The starting design is a nanobody (VHH) modelled against the strands and loops of Gar1, an H/ACA RNA-protein complex protein from Nitrososphaerota.

Target sequence: MSKLKRGPVFLGILLHNVGNEAVLKGKAVPRLGVKAYDEELNDVGYVTNIFGPVNSHFVAIKLTTDKKYPQGSKFYIME

Starting design: QVQLQESGGGLVQAGGSLRLSCAASAAIFSFNAMGWYRQAPGKERAAAAAASRGGNTLAADSVKGRFTISRDNAKNTVYLQMNSLKPEDTAVYYCAALRLTERPTYYWGQGTQVTVSS

This is the structural model for those sequences.
């Protein structure tokens, strides 16, 4: 699994947190377990779930960082 | 189109080193990340290394431990130090800047040839 292939792809925007998980309004449909990155390319955690309607899905990220992100923060995956 | 300018490419023997430079305008240098992509003959352009504005670095597995990316914020310049070069590193190397929005946008330099002989 390459950590840097074609570059960042927009994963989604932060809606809210549930415990140590960030729930995003999804744009990309990632594989479970892939790393997620913020706008400074910090590794913030990994994807744990994809849910909701097929045309308006959500993505859950388990945060492995102590950084706090406001609603509307953008997250990325590497492809 | 001349917003990013690479230099430092050339011909080098295997095991050798080169240092690439990429000068950027202040506006481009302020985007989320700067990096180096390369395109070998017959291959798709692929990322080699990137450095975020905040100093985080990422590298492709194929170049880890051999290539080091760095930024000089005073000169709006990024560098790629390439050590232990191999023939498979032969490629056109492109400086890139990345603006991370909901639609990530890449800004490309013209490219500089690196040729590694046996």
């Amino acid at each position: 699994m390459s950590k840097l292939k074609r570059g960042p792809v927009f994963l989604g925007i932060l809606l809210h947190n549930v415990g140590n998980e960030a729930v995003l309004k999804g744009k990309a449909v990632p594989r479970l377990g892939v790393k997620a990155y913020d706008e400074e390319l910090n590794d913030v955690g990994y994807v744990t779930n994809i849910f909701g309607p097929v045309n308006s899905h959500f993505v859950a990220i388990k945060l492995t960082t102590d950084k706090k992100y406001p609603q509307g923060s953008k997250f990325y995956i590497m492809e | 189109q001349v917003q990013l300018q690479e230099s430092g490419g050339g011909l080098v023997q295997a095991g050798g080193s080169l240092r690439l430079s990429c000068a950027a305008s202040a506006a481009i240098f302020s985007f989320n990340a700067m990096g180096w992509y390369r395109q070998a003959p017959g291959k798709e352009r692929a990322a080699a290394a990137a450095a975020s504005r905040g100093g985080n670095t990422l590298a492709a597995d194929s170049v880890k431990g051999r290539f080091t990316i760095s930024r000089d914020n005073a000169k709006n310049t990024v560098y790629l130090q390439m050590n232990s070069l191999k023939p498979e590193d032969t490629a056109v190397y492109y400086c890139a800047a990345l603006r991370l929005t909901e639609r990530p946008t890449y800004y490309w330099g013209q490219g500089t040839q690196v040729t590694v002989s046996s």

All structures and binding outcomes here are computed, not measured. Numbering runs sequentially along each chain rather than following an antibody scheme.

The binder's CDR2 meets the target loop from E40 to N42, while CDR3 lies across target P8, F10, K74 and Y76. CDR1 reaches target E39, and the framework touches target L4, K5 and R6. Each candidate is made from the best design so far, called the parent sequence, and compared with it.

Would L100F and T101G, both in CDR3, tighten or loosen the grip on the target?

Prediction: Tighten it. Binder F100 keeps the leucine's packing against target P8, E39 and Y76 and adds L41, although its backbone hydrogen bond to Y76 goes. Binder G101 keeps its own backbone bond to that tyrosine. The larger ring may fill this mostly nonpolar patch better, but its effect cannot be separated from the glycine's. Both mutations are carried forward.

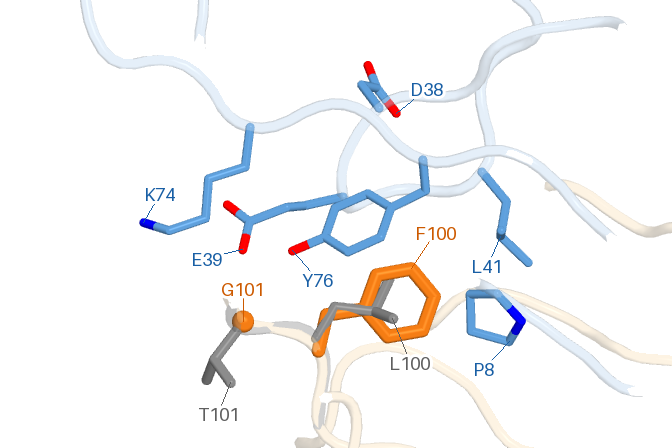
L100F and T101G near target P8, E39, L41 and Y76, with old side chains gray, new ones orange and target residues blue. Only one of the repeated predictions is pictured each time, with dashes for its possible hydrogen bonds; some don't hold up in repeat predictions, and the text doesn't count them.

Compare the A33P, S52P and R53F candidate with the parent sequence: which binds more tightly?

Prediction: The parent, by far. In its CDR2, S52 hydrogen-bonds to the backbone of target E40 and R53 forms a salt bridge with that glutamate, while A33 in CDR1 grazes target L41. The candidate has no reliable pose. Removing both the hydroxyl and the positive charge probably releases E40, and the prolines may distort the loops.

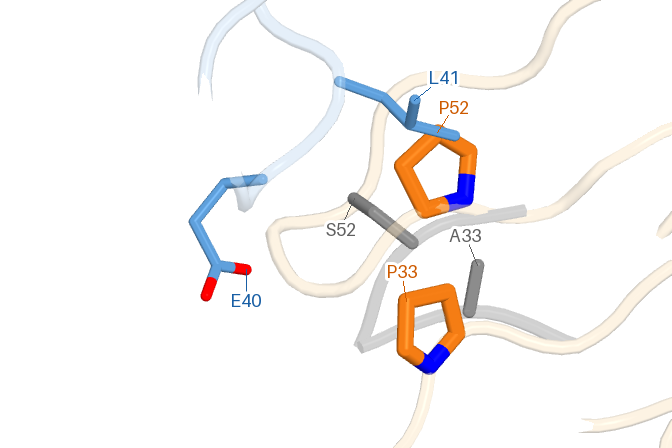
S52P and A33P, overlaid on the parent's pose, beside target E40 and L41.

How do R53K and F100R alter the way the binder recognises the target?

Prediction: Recognition worsens greatly, and no dependable complex emerges. Lysine preserves the charge that binder R53 offers target E40. Arginine at 100 is the more drastic change, putting a charge where a ring lay against target P8, L41 and Y76, so it is the likelier cause.

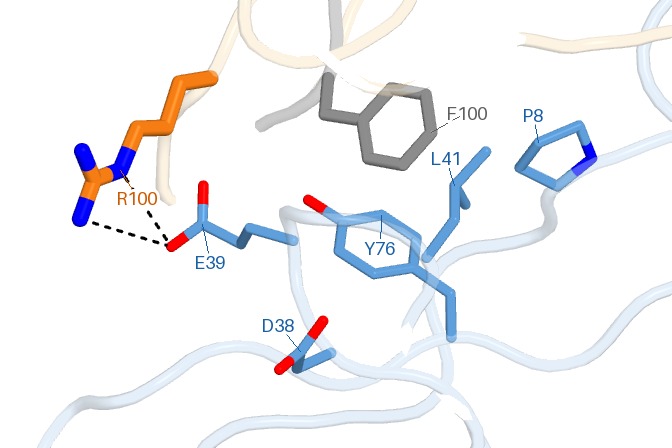
F100R among target P8, E39, L41 and Y76.

Would N56D with F100Y tighten or loosen the grip?

Prediction: Loosen it sharply, leaving the binder's placement uncertain. In the parent's CDR2, N56 hydrogen-bonds to target N42 and the backbone of E40. Aspartate lacks the amide's donor group and brings negative charge to an acidic loop. Tyrosine at 100 may also bury a hydroxyl unfavorably, so either mutation could be responsible.

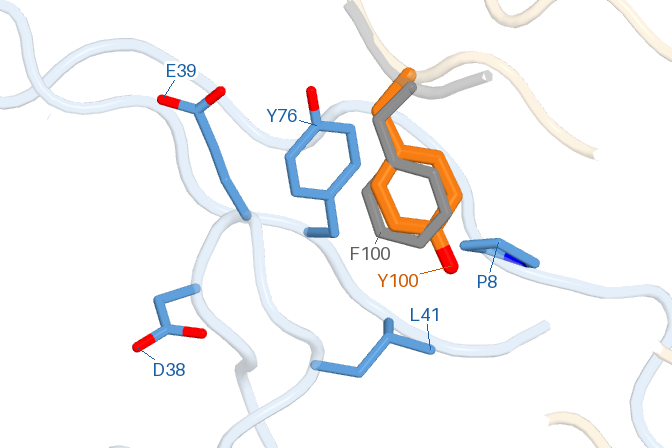
F100Y beside target P8, E39, L41 and Y76.

Which binds more tightly, the parent sequence or a candidate carrying L58N, G101K and P104F?

Prediction: The parent, by a wide margin. Its CDR2 residue L58 rests on target Y37, L41 and M78, a greasy surface ill suited to asparagine. In CDR3, lysine replaces the flexible glycine bonded to target Y76, and phenylalanine replaces the rigid proline on target P8. Any of these might explain why the candidate finds no settled pose.

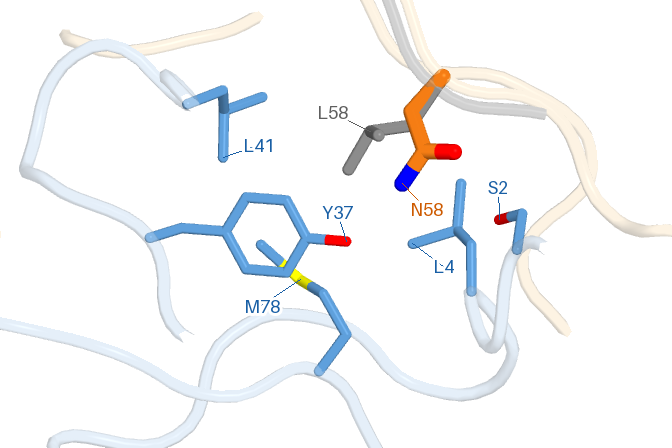
L58N, overlaid on the parent's pose, near target Y37, L41 and M78.

How does recognition change with I28L, G54S and Y106V?

Prediction: It improves. Binder position 28 has no steady contact before or after, and position 54 still only brushes target E40. In CDR3, V106 gives up the tyrosine's hydrogen bond to the target R6 backbone and lightly touches G7 and P8. The pose shifts: framework A47 leaves target L4 and K5, while binder P104 gains target V9, F10 and Y76. The smaller valine may let CDR3 settle onto the strands, though its effect is not isolated. All three mutations join the parent sequence.

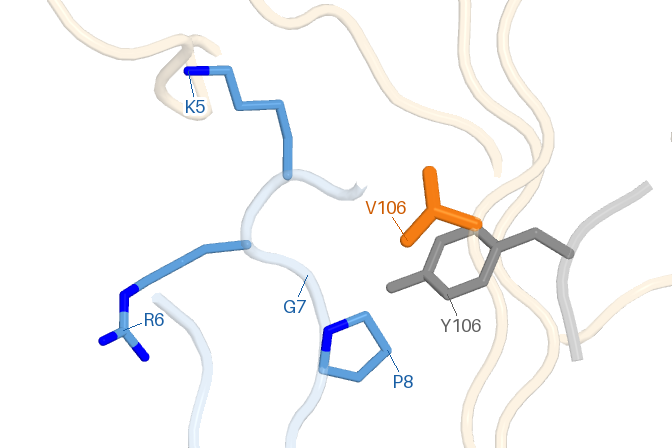
Y106V beside target R6, G7 and P8.

Would F31L and A50W strengthen or weaken the hold on the target?

Prediction: Strengthen it. Position 31 in CDR1 makes no lasting contact either way. In CDR2, an alanine that scarcely reached target L41 becomes a tryptophan lying against target M78 and E79. The binder's framework Y37 now packs against E79 and hydrogen-bonds to the backbones of target G7 and E79. The broad indole and these bonds plausibly outweigh the losses, which include binder N32's bond to target E39 and P104's packing on target V9 and Y76. Both mutations are kept.

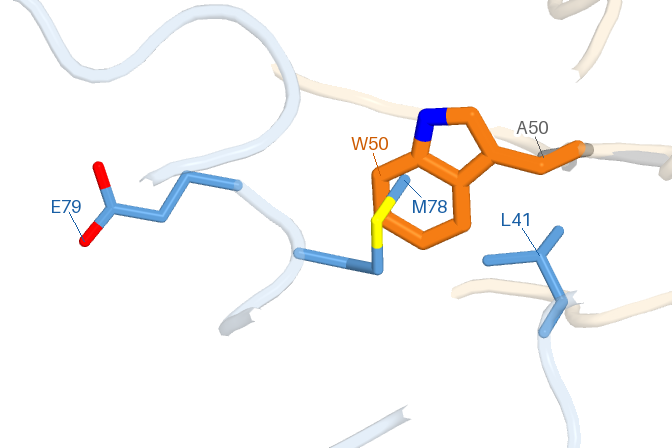
A50W with target L41, M78 and E79.

Set the N56Y and P104F candidate beside the parent sequence: which binds more tightly?

Prediction: The parent, by far. Binder Y56 still touches target L41 but loses the asparagine's hydrogen bonds to E40 and N42. Binder F104 keeps target P8 while trading F10 for G7. The pose shifts, and binder Y37 lets go of target G7 and E79. Extra aromatic bulk seems a poor substitute for well-placed polar bonds.

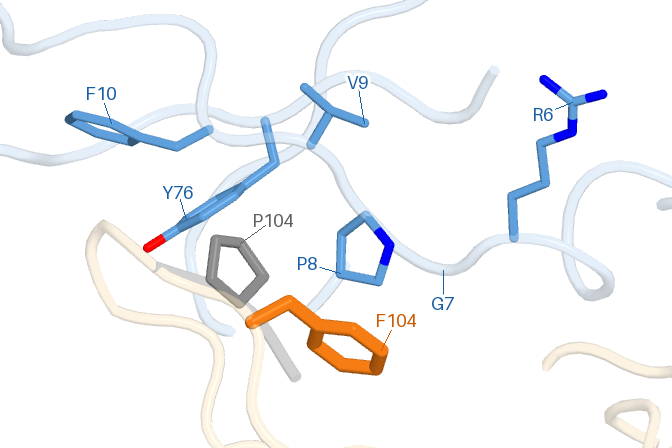
P104F near target G7, P8 and F10.

What do L58F and P104Y do to recognition of the target?

Prediction: It becomes much worse, with no trustworthy pose. In the parent, L58 fits against target Y37 and L41, and P104 against target P8 and F10. Larger rings may crowd these sites, and losing proline may relax a useful bend in CDR3.

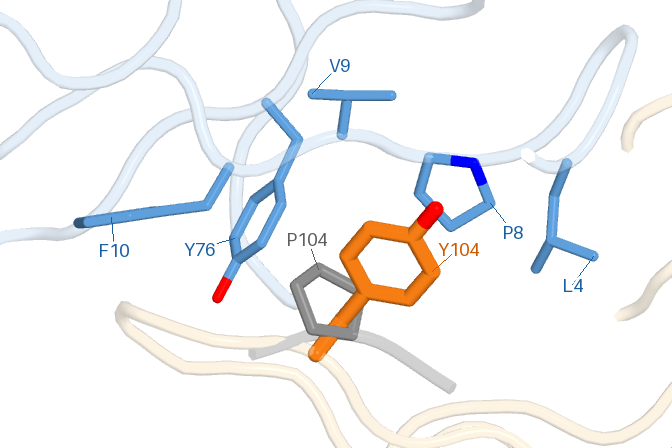
P104Y beside target P8, F10 and Y76.

Would the CDR3 mutations L98P, F100D and P104A tighten or loosen the grip?

Prediction: Loosen it severely. All three original residues touch target P8, and F100 also reaches target E39, L41, Y76 and M78. The candidate cannot be placed with confidence. It probably suffers from shedding nonpolar surface and from setting an aspartate near the target's acidic loop.

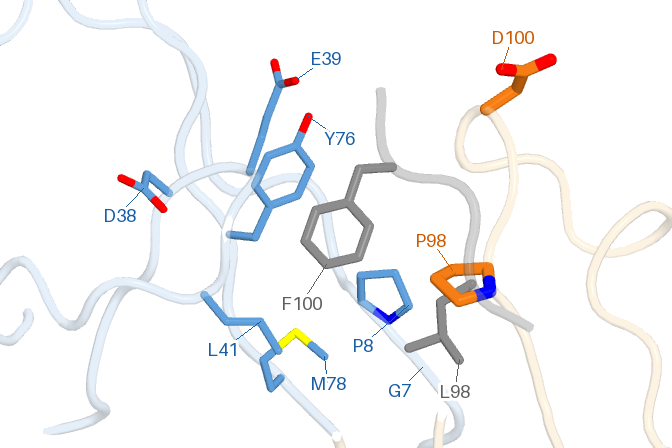
F100D and L98P, overlaid on the parent's pose, near target P8, E39, L41 and Y76.

Between the parent sequence and a candidate with N56Y and G101H, which binds more tightly?

Prediction: The parent, by a large margin. Binder H101 retains the backbone bond to target Y76, but Y56 again forfeits the bonds to target E40 and N42. Binder Y37 moves from target G7 and E79 to R6, and a salt bridge gained between binder R53 and target E40 does not make up the difference. Both N56Y candidates suggest that the small amide matters, though neither tests it alone.

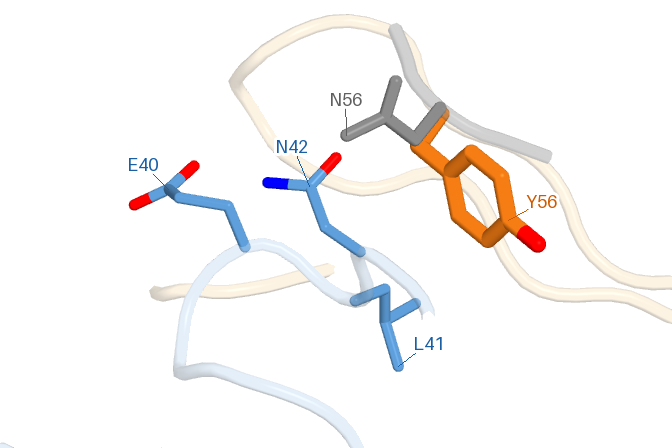
N56Y against target E40, L41 and N42.

How do L58R, L98G and F100I alter recognition?

Prediction: It deteriorates badly, and no clear binding arrangement remains. Arginine brings charge to the contact with target Y37 and L41, glycine removes the side chain resting on target P8, and isoleucine replaces a flat ring with a smaller, branched group. Together they likely dismantle much of the hydrophobic contact.

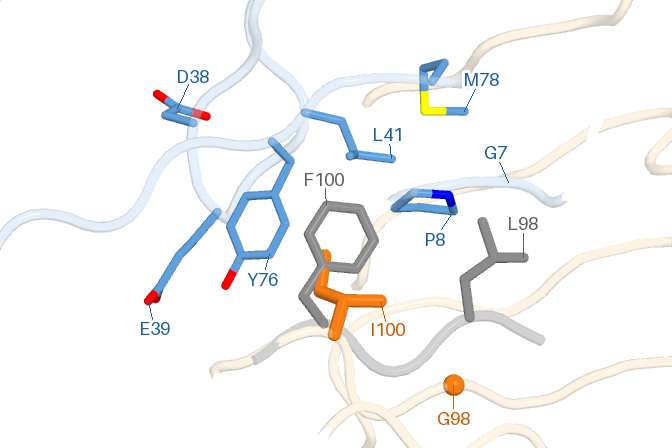
F100I and L98G near target P8, L41, Y76 and M78.

Would restoring two starting residues, through W50A and F100L, tighten or loosen the grip?

Prediction: Loosen it greatly. Binder A50 cannot reach target M78 or E79, and L100 keeps target P8, E39 and Y76 but loses L41 and M78. The pose shifts, and binder Y37 loses target G7 and E79. Being nonpolar appears insufficient here without the reach of the rings.

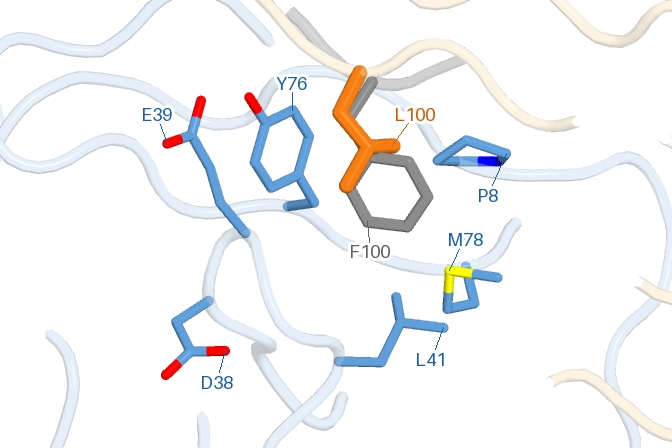
F100L among target P8, L41, Y76 and M78.

Compare the N32D and E102S candidate with the parent sequence: which holds the target more tightly?

Prediction: The parent, by far; the candidate has no convincing pose. Binder E102 in CDR3 lies against target F10 and K74, where its length and negative charge may both help, and serine offers neither. Binder N32 only grazes target E39, but an aspartate there could be repelled.

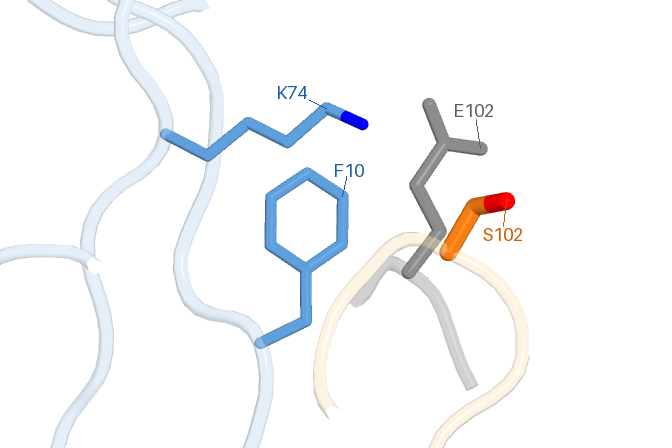
E102S beside target F10 and K74.

How does recognition respond to S54T, G101Y and E102L?

Prediction: It worsens. Binder T54 still touches target E40, Y101 keeps the backbone bond to target Y76, and L102 still meets target F10 and K74, so the local contacts do not explain the result. Farther away, binder Y37 exchanges target G7 and E79 for R6, which may reflect a less favorable seating.

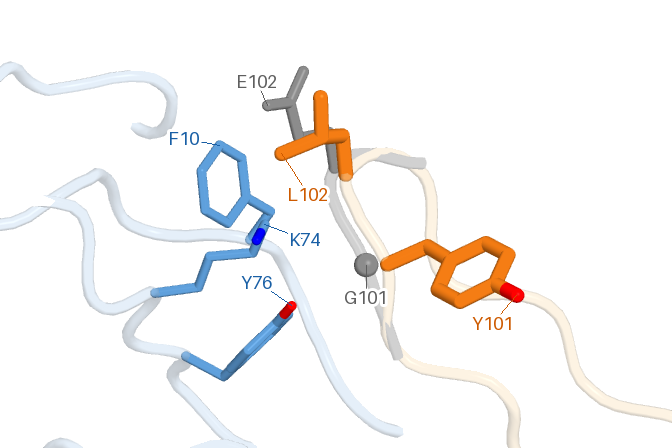
E102L and G101Y with target F10, K74 and Y76.

Would W50A, F100M and G101S strengthen or weaken the hold?

Prediction: Weaken it greatly. Binder M100 gains a backbone bond to target Y76, and S101 keeps one, but methionine misses target L41 and M78. Alanine at 50 gives up target M78 and E79, and binder Y37 loses target G7 and E79. The added bond apparently cannot repay the lost aromatic packing.

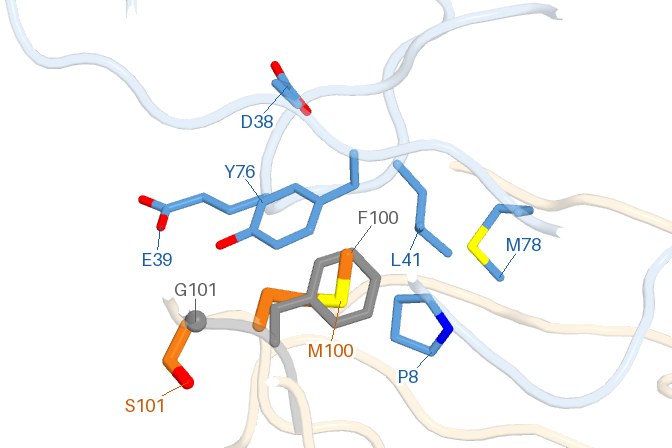
F100M and G101S near target P8, L41, Y76 and M78.

Which binds more tightly, the L58M and G101N candidate or the parent sequence?

Prediction: The parent, by a wide margin. Binder M58 adds target L4 and M78 to the leucine's contacts, and N101 keeps the bond to target Y76. Yet the pose shifts, and binder Y37 again trades target G7 and E79 for R6. Touching more of the target locally may come at the expense of the overall fit.

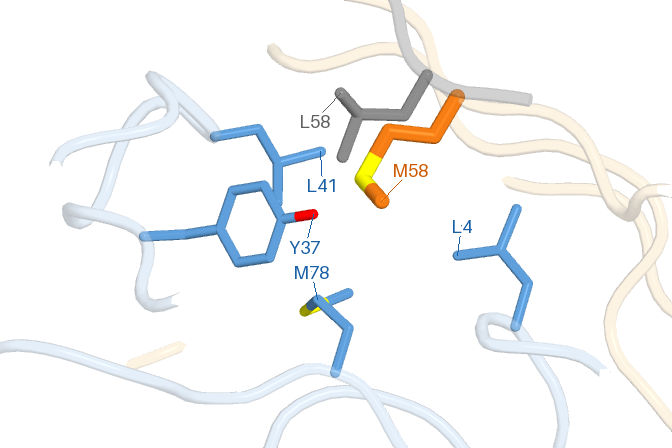
L58M beside target L4, Y37, L41 and M78.

How do the CDR2 reversions W50A and S54G alter recognition?

Prediction: Recognition worsens. Binder G54 scarcely meets target E40, where serine packed, and A50 loses target M78 and E79. Binder P104 regains target Y76, but binder Y37 loses target G7 and E79. That loss accompanies every removal of W50, suggesting that the tryptophan helps position the framework.

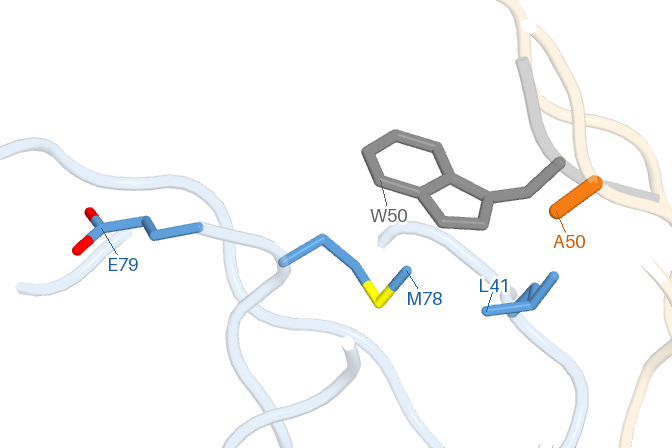
W50A with target L41, M78 and E79.

The best design overall carries I28L, F31L, A50W, G54S, L100F, T101G and Y106V. It is predicted to bind far better than the starting design, and its interface is modelled with confidence.

Final sequence: QVQLQESGGGLVQAGGSLRLSCAASAALFSLNAMGWYRQAPGKERAAAAWASRSGNTLAADSVKGRFTISRDNAKNTVYLQMNSLKPEDTAVYYCAALRFGERPTVYWGQGTQVTVSS

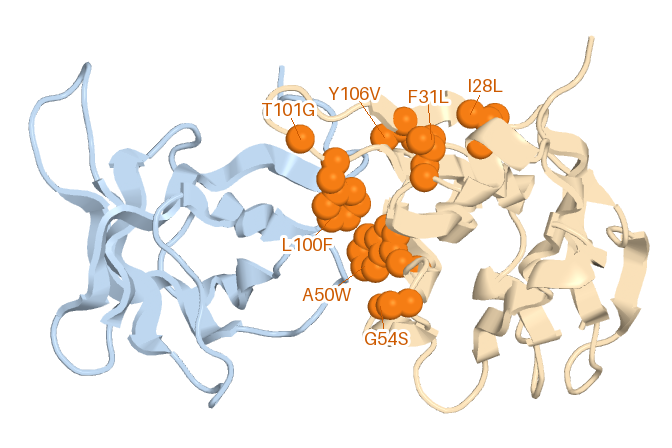
The final complex, with the target pale blue, the binder pale orange and side chains that differ from the start as orange spheres.

The predictions favor a binder with two aromatic anchors: F100 against target P8, L41, Y76 and M78, and W50 against target M78 and E79. Around them they favor moderately sized nonpolar side chains, with L58 on target Y37 and L41, L98 on target P8, and P104 on target P8 and F10. Because the mutations come in groups, these individual roles are inferences.

At the edges, the favored binder uses small polar S52 and N56 to hydrogen-bond to the target's E40 to N42 loop, with S54 alongside. Its G101 backbone bonds to target Y76, its long, acidic E102 lies against target F10 and K74, and its framework Y37 bonds to the backbones of target G7 and E79. The predictions disfavor combinations that shrink the anchors, put charge into the hydrophobic patch, add acidic residues near target E39 and E40, replace G101, or place bulky rings at binder positions 56, 58 and 104.